# Design review: a nanobody against an AsnC/Lrp ligand-binding domain

The target was an AsnC/Lrp ligand-binding domain protein, a transcription regulator from Actinomycetes.

Target sequence: MITAIVMIHAEAARIPETAQALADLEGVAEVYSCAGDVDLIAVVRVRDHEQIAEVVTQRINKTAGVLRTDTHIAFKSYARADVEAGFSIGE

Starting nanobody: QVQLQESGGGLVQAGGSLRLSCAASGSIRSRDYMGWYRQAPGKQREFVAISSGGRGYSAGSVKGRFTISRDNAKNTVYLQMNSLEPEDTAVYYCNVFTNTGYYWGQGTQVTVSA

In silico complex, binder last:
């Protein structure tokens, strides 16, 4: 699985609707409503790097209320060992 | 709109080297992603390497042999391919990913003979 973190500026009046629409998109695993300089953060999880661009340009960017996005492709993830063991057991 | 022009493909013996180039037209920022993919006959297109913001990352299958580099002033990305093996035979595609779109080159053939 390939992960990208997408920082999103959204129309303030529509943030809850925009966040839910984003969360329902194929390829979007999680959406967080945030304090600070960005309004929403979407976690994209796909099988191939090529699919990141498709999810962002064809789904996220076209969602009503999305004004601007910045995508950070994750090259490697780090987790505590006990968290990884728990995920392996629950597989 | 971004247009991509690949060059540098060809025939090489195993153990040899090639350098691929991809020049992009249009507006591309240093933080935008430029990269390389390849597709061997009968196989799915696979990721090779990607560059953004002065950093590069290569797929595990080519790590240590292939190096991506980028000249932002020329809007050009390079793939230095060393220690080539027959399994590296494929059409190599340049790719650009921006906040608003993604773009593919036409591909350049790399053939590695035993």
């Amino acid at each position: 699985m390939i992960t990208a973190i997408v920082m999103i500026h959204a129309e303030a009046a529509r943030i809850p609707e925009t966040a839910q629409a984003l969360a329902d998109l194929e390829g979007v695993a999680e959406v967080y409503s945030c304090a600070g300089d960005v309004d929403l953060i979407a976690v994209v999880r796909v099988r191939d790097h090529e699919q990141i661009a498709e999810v962002v340009t064809q789904r996220i960017n076209k969602t009503a209320g999305v004004l601007r996005t910045d995508t950070h492709i994750a090259f490697k993830s780090y987790a505590r060992a006990d968290v990884e063991a728990g995920f392996s057991i629950g597989e | 709109q971004v247009q991509l022009q690949e060059s540098g493909g060809g025939l090489v013996q195993a153990g040899g080297s090639l350098r691929l180039s991809c020049a992009a037209s249009g507006s591309i920022r240093s933080r935008d992603y430029m990269g390389w993919y390849r597709q061997a006959p009968g196989k799915q297109r696979e990721f090779v390497a990607i560059s953004s913001g002065g950093r590069g990352y290569s797929a595990g299958s080519v790590k240590g042999r292939f190096t991506i580099s980028r000249d932002n002033a020329k809007n050009t990305v390079y793939l230095q391919m060393n220690s080539l093996e027959p399994e590296d035979t494929a059409v190599y595609y340049c790719n650009v990913f921006t906040n608003t779109g993604y773009y593919w080159g036409q591909g350049t053939q790399v053939t590695v003979s035993a």

The site comprised a helical stretch of the target from His49 to Asn61, a strand from Thr69 to Ile73, and the loop residue Phe75. All structures and outcomes here were computed predictions, not measurements. Numbering is sequential along each chain, and residues not labelled as the target's belong to the binder.

Initially, CDR1 met the target strand: Arg31 formed a salt bridge with target Asp70, and Tyr33 hydrogen-bonded to the backbone of target Thr71 and Ile73. In CDR2, Ile50 and Tyr57 rested against target Phe75. In CDR3, Phe97 and Asn99 spanned helix and strand, while Tyr102 lay along the helix. Framework residues Tyr37, Arg45 and Trp104 surrounded target Glu50, and Phe47 met target His49.

## The strand edge and neighbouring helix

The first variant carried Tyr33Trp + Ile50Leu + Tyr57Phe, and its predicted affinity fell. No reliable pose emerged. Tryptophan lacks the hydroxyl that reached the target backbone, a plausible cost, although both partners of target Phe75 changed too.

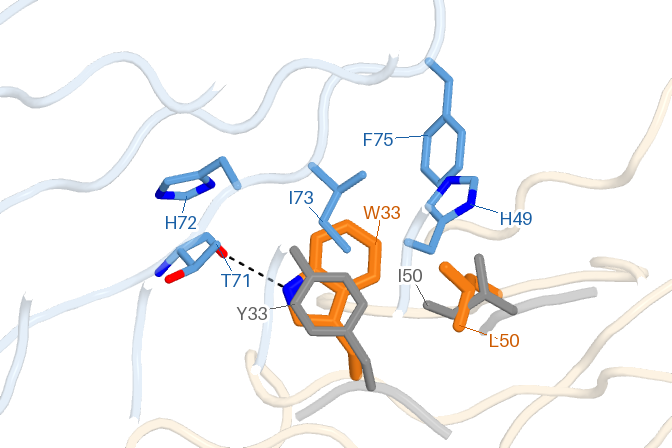
Tyr33Trp + Ile50Leu near target Thr71, Ile73 and Phe75, with old side chains gray, new ones orange and target residues blue. Each close-up shows one of several predicted models, with close polar atoms joined by dashes; only those that persist from model to model count as bonds in the text.

After Asn99Ser + Gly101Ala + Tyr102Leu, the binder was predicted to bind more tightly, and this variant became the current lead. Ser99 kept a backbone hydrogen bond to target Asn61 but lost the bond to target Thr69. Leu102 retained target Ala53 while releasing target Glu54 and Thr57, Ala101 remained peripheral, and Tyr37 lost its hydrogen bond to target Glu50. These contacts did not explain the gain.

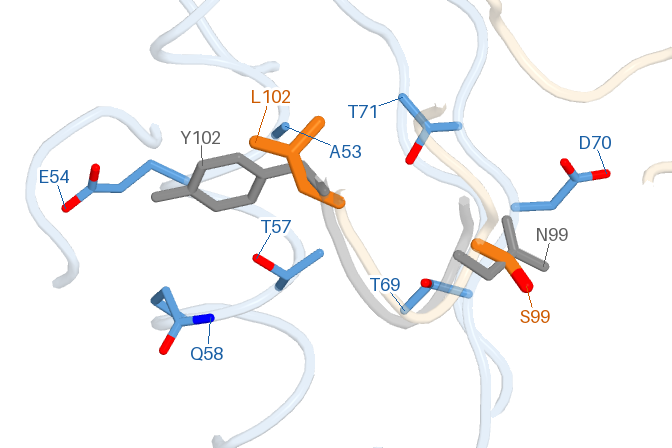
Asn99Ser + Tyr102Leu near target Ala53, Glu54, Thr57 and Thr69.

Relative to the current lead, Phe97Trp + Thr100Ile made a much poorer predicted binder, with no dependable pose. Phe97 had nestled among target Ala53, Val56, Thr57, Thr71 and Ile73, whereas Thr100 only grazed the helix. The larger indole may not have fitted.

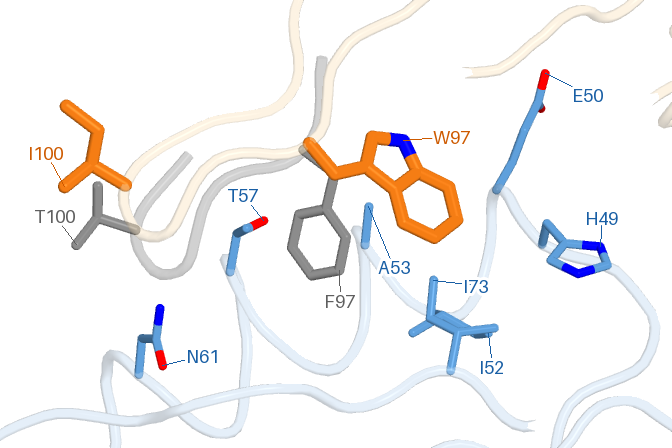
Phe97Trp + Thr100Ile near target Ala53, Thr57, Asn61 and Ile73.

## The target's Phe75 loop and helical face

With Ile50Trp + Arg55Tyr, modelled affinity dropped sharply and the binding geometry became uncertain. Ile50 had leaned on target Phe75, which Arg55 only brushed. Aromatic rings can pair well with phenylalanine, but these perhaps crowded it.

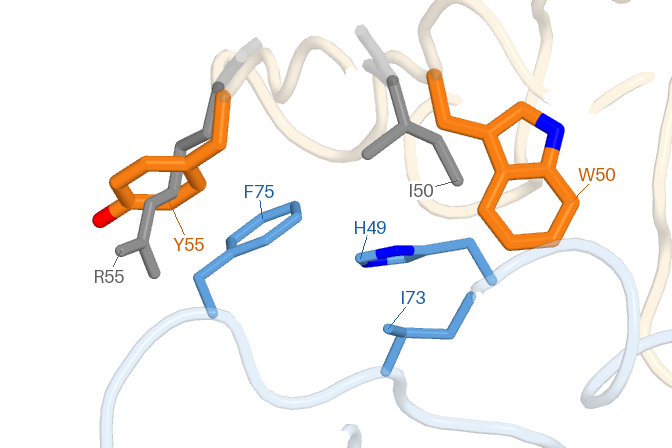
Ile50Trp + Arg55Tyr near target His49, Ile73 and Phe75.

After Thr100Pro + Leu102Phe, the binder was expected to bind far more loosely, and it could not be placed reliably. Proline may have constrained CDR3, or phenylalanine may have fitted poorly where leucine met target Ala53.

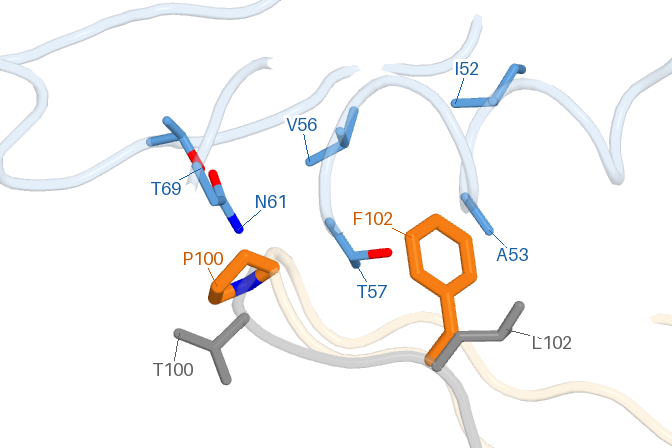
Thr100Pro + Leu102Phe near target Ala53, Thr57 and Asn61.

## Aromatic contacts across helix and strand

Against the current lead, Tyr57Ile + Phe97Thr gave a much weaker predicted binder, without a settled pose. Small, polar threonine probably could not cover the surface beneath Phe97, though the ring facing target Phe75 was also removed.

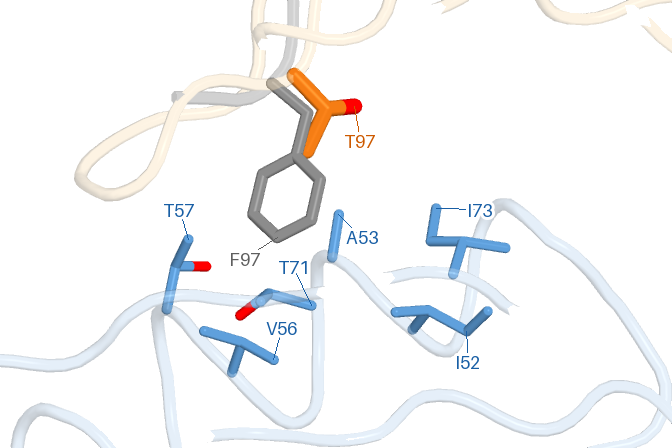
Phe97Thr near target Ala53, Val56, Thr57 and Thr71.

The swaps Tyr33Ile + Ile50Thr lowered the computed affinity. Ile33 still touched target Ile73, and Thr50 target Phe75, but the hydrogen bonds from position 33 disappeared and Phe97 lost target Ile73. Nonpolar contact apparently did not replace the tyrosine's bonds to the strand.

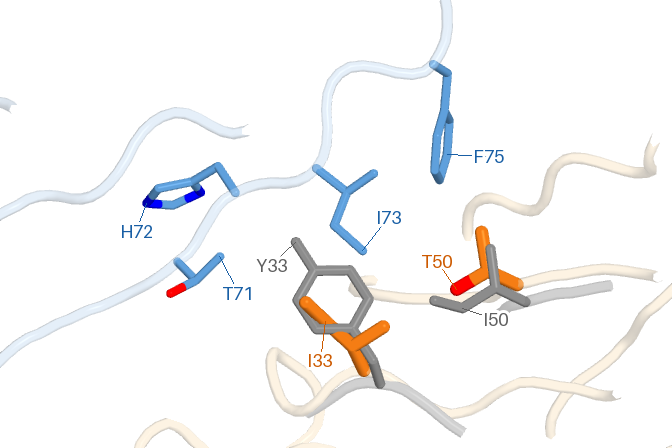
Tyr33Ile + Ile50Thr near target Thr71, Ile73 and Phe75.

After Tyr33Phe + Phe97Tyr, predicted binding was far looser. Removing one hydroxyl and adding another changed the pose: Phe33 took over much of Phe97's patch, and Tyr97 moved to target Ala53, Glu54 and Gln58. This suggested that hydroxyl placement helped set the binder's orientation.

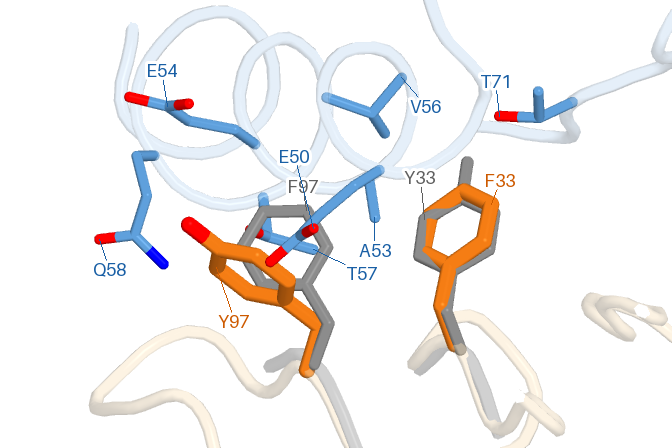
Tyr33Phe + Phe97Tyr near target Ala53, Glu54, Val56 and Gln58, with the old binder laid onto the new pose.

Relative to the current lead, Arg55Asp + Phe97Ile + Leu102Tyr was predicted to bind much more poorly. No trustworthy pose resulted. Tyr102 had been compatible with the starting pose, so losing the Phe97 ring or reversing the charge at position 55 seemed likelier causes.

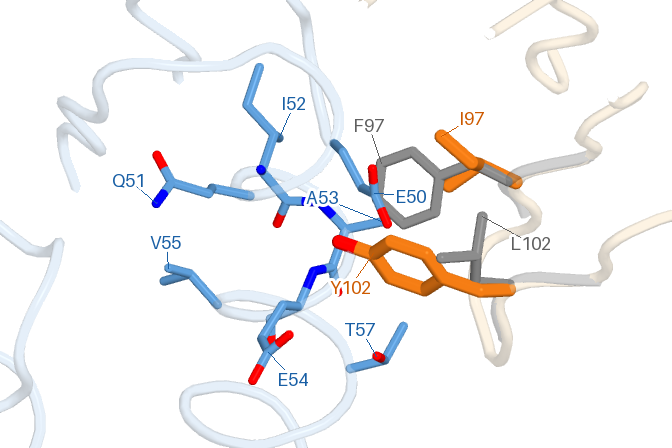
Phe97Ile + Leu102Tyr near target Ala53, Glu54 and Thr57, with the variant laid onto the earlier pose.

With Tyr57Thr + Phe97Tyr, expected affinity fell steeply and the pose was unresolved. Both Tyr97 variants had now fared badly, consistent with a hydroxyl being unwelcome on a largely nonpolar patch, though neither isolated that swap.

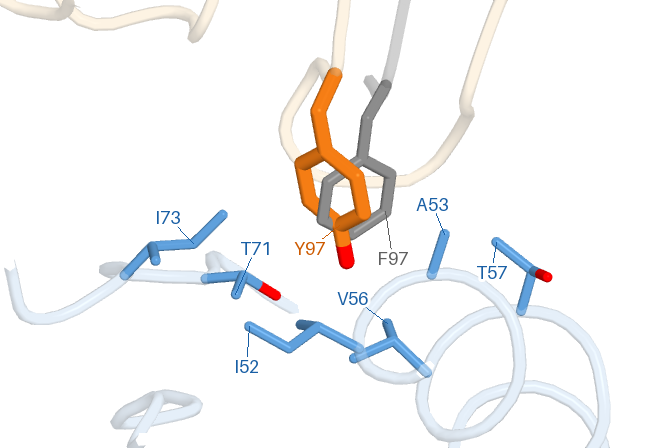
Phe97Tyr near target Ala53, Val56, Thr71 and Ile73.

## The polar patch at target Thr69 to Thr71

After Tyr57Arg + Ser99Asp, the binder was expected to bind more tightly, and both swaps entered the current lead. Arg57 maintained contact with target Phe75, while Phe97 lost target Ile73. Asp99 kept the bond to target Asn61, touched target Val56, and added hydrogen bonds to target Thr69 and Thr71, including the latter's backbone. A carboxylate readily accepts bonds from threonine hydroxyls, which probably outweighed repulsion from nearby target Asp70.

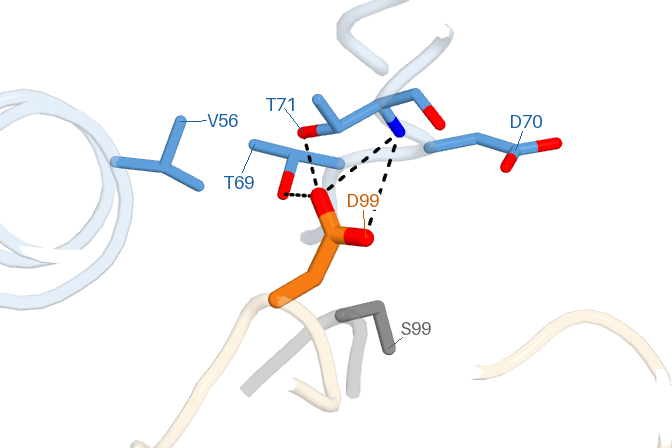
Ser99Asp near target Val56, Thr69, Asp70 and Thr71.

Compared with that lead, Arg31Tyr + Asp99Ser made a far poorer predicted binder. Tyr31 found no lasting contact to replace the salt bridge with target Asp70, and Ser99 kept only its backbone bond to target Asn61. Both losses along the strand plausibly contributed.

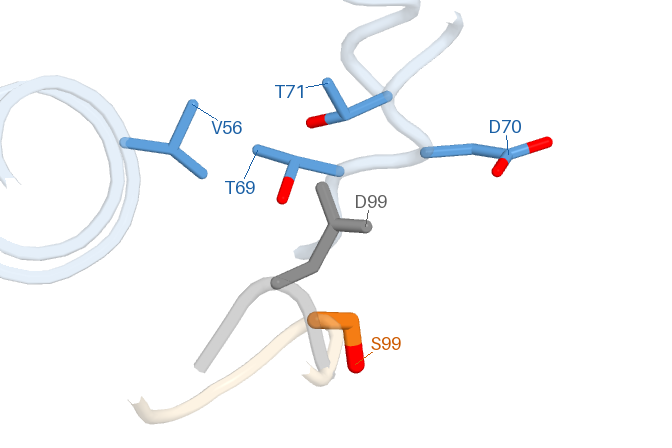
Asp99Ser near target Val56, Thr69, Asp70 and Thr71.

Introducing Gly56Ser + Thr100Pro + Ala101Val greatly reduced modelled affinity. Pro100 settled against target Thr57 and Asn61, and CDR2 gained contact with target Phe75, although Ser56 and Val101 only skimmed the surface. However, Tyr33, Phe97 and Asp99 lost their packing against target Thr71, Thr57 and Val56, respectively. Peripheral gains seemingly came at the expense of the central fit.

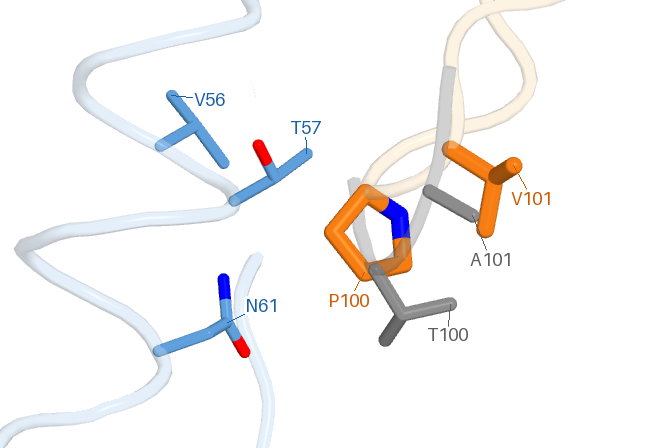
Thr100Pro + Ala101Val near target Val56, Thr57 and Asn61.

After Phe97Leu + Asp99Asn, the binder was predicted to hold on far more weakly, and no clear pose remained. Leucine offers less surface than phenylalanine, and asparagine trades an acceptor oxygen for a donor group. Either could have loosened CDR3's modelled hold around target Val56 and Thr71.

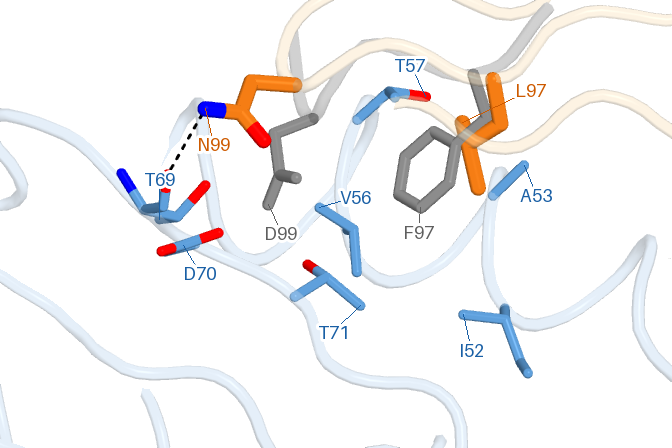
Phe97Leu + Asp99Asn near target Ala53, Val56, Thr69 and Thr71.

## The strand backbone and interface rim

Relative to the current lead, Tyr33Leu + Thr100Ser gave a poorer predicted binder. Leu33 touched target Ile73 but could not hydrogen-bond to the strand, Ser100 stayed marginal, and Asp99 lost target Val56. New contacts, including a salt bridge from Arg29 to target Asp70, apparently did not compensate.

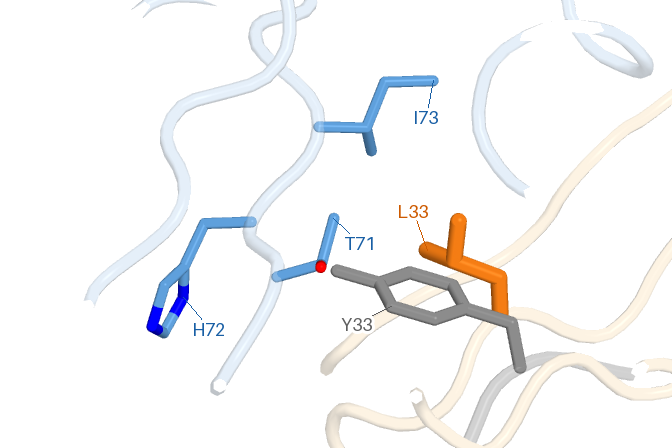
Tyr33Leu near target Thr71, His72 and Ile73.

With Arg57Met + Ala101His, predicted affinity rose, and this variant became the current lead. Met57 lay against target Phe75 as arginine had, and His101, like alanine, only grazed target Thr57. Flexible, nonpolar methionine may have suited the ring better, but the contacts left the gain unexplained.

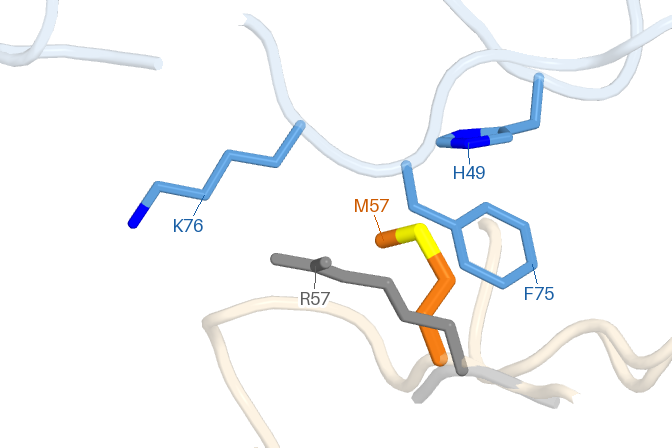
Arg57Met near target His49, Phe75 and Lys76.

## The surface between helix and strand

After Gly56Tyr + Phe97Leu, computed binding was much weaker, with no credible pose. Leucine may have underfilled the space between target Ala53 and Thr71, while replacing glycine beside target Phe75 could have strained CDR2.

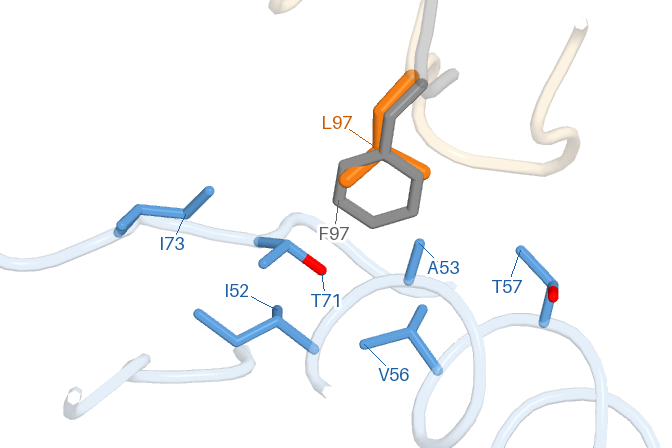
Phe97Leu near target Ala53, Val56, Thr57 and Thr71.

Against the current lead, Tyr33Arg + Asp99Phe + Leu102Ile produced a far poorer predicted binder that could not be positioned with confidence. Replacing both side chains that hydrogen-bonded to target Thr71 probably mattered more than reshaping the contact with target Ala53.

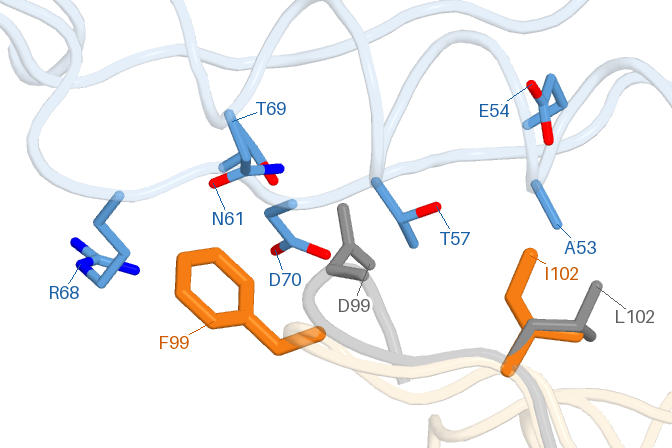
Asp99Phe + Leu102Ile near target Ala53, Asn61, Thr69 and Asp70, with the variant laid onto the earlier pose.

## The whole interface

The best design carried Tyr57Met + Asn99Asp + Gly101His + Tyr102Leu and was predicted to bind far better than the starting nanobody, in a confidently modelled pose.

Final sequence: QVQLQESGGGLVQAGGSLRLSCAASGSIRSRDYMGWYRQAPGKQREFVAISSGGRGMSAGSVKGRFTISRDNAKNTVYLQMNSLEPEDTAVYYCNVFTDTHLYWGQGTQVTVSA

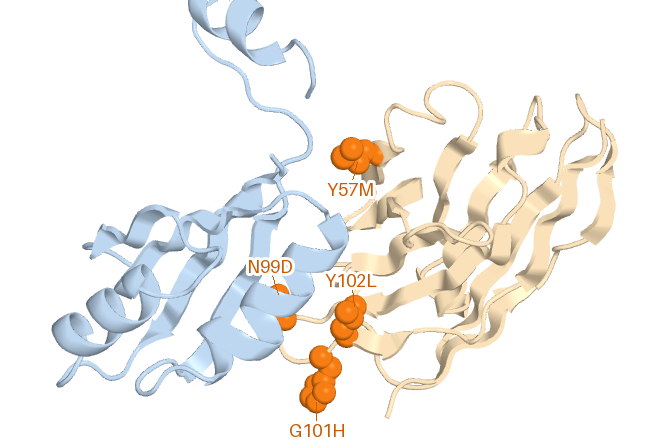
The final complex, with the target pale blue, the binder pale orange and side chains changed from the start as orange spheres.

Because every variant combined swaps, preferences at single positions remained inferences. The predictions favored polar partners along the target strand: a positive Arg31 for target Asp70, the Tyr33 hydroxyl for the backbone, and the Asp99 carboxylate for target Thr69 and Thr71. Between helix and strand they favored the plain aromatic ring of Phe97, since every variant with a larger, smaller or more polar residue there fared much worse.

In the models, target Phe75 was best served by nonpolar Ile50 and Met57, though position 57 also accommodated tyrosine and arginine. Leu102 sufficed against target Ala53, and the framework residues facing target His49 and Glu50 were never varied. The predictions argued against replacing Tyr33 or Phe97, giving up Asp99, adding bulk at positions 50 or 56, and placing proline at position 100.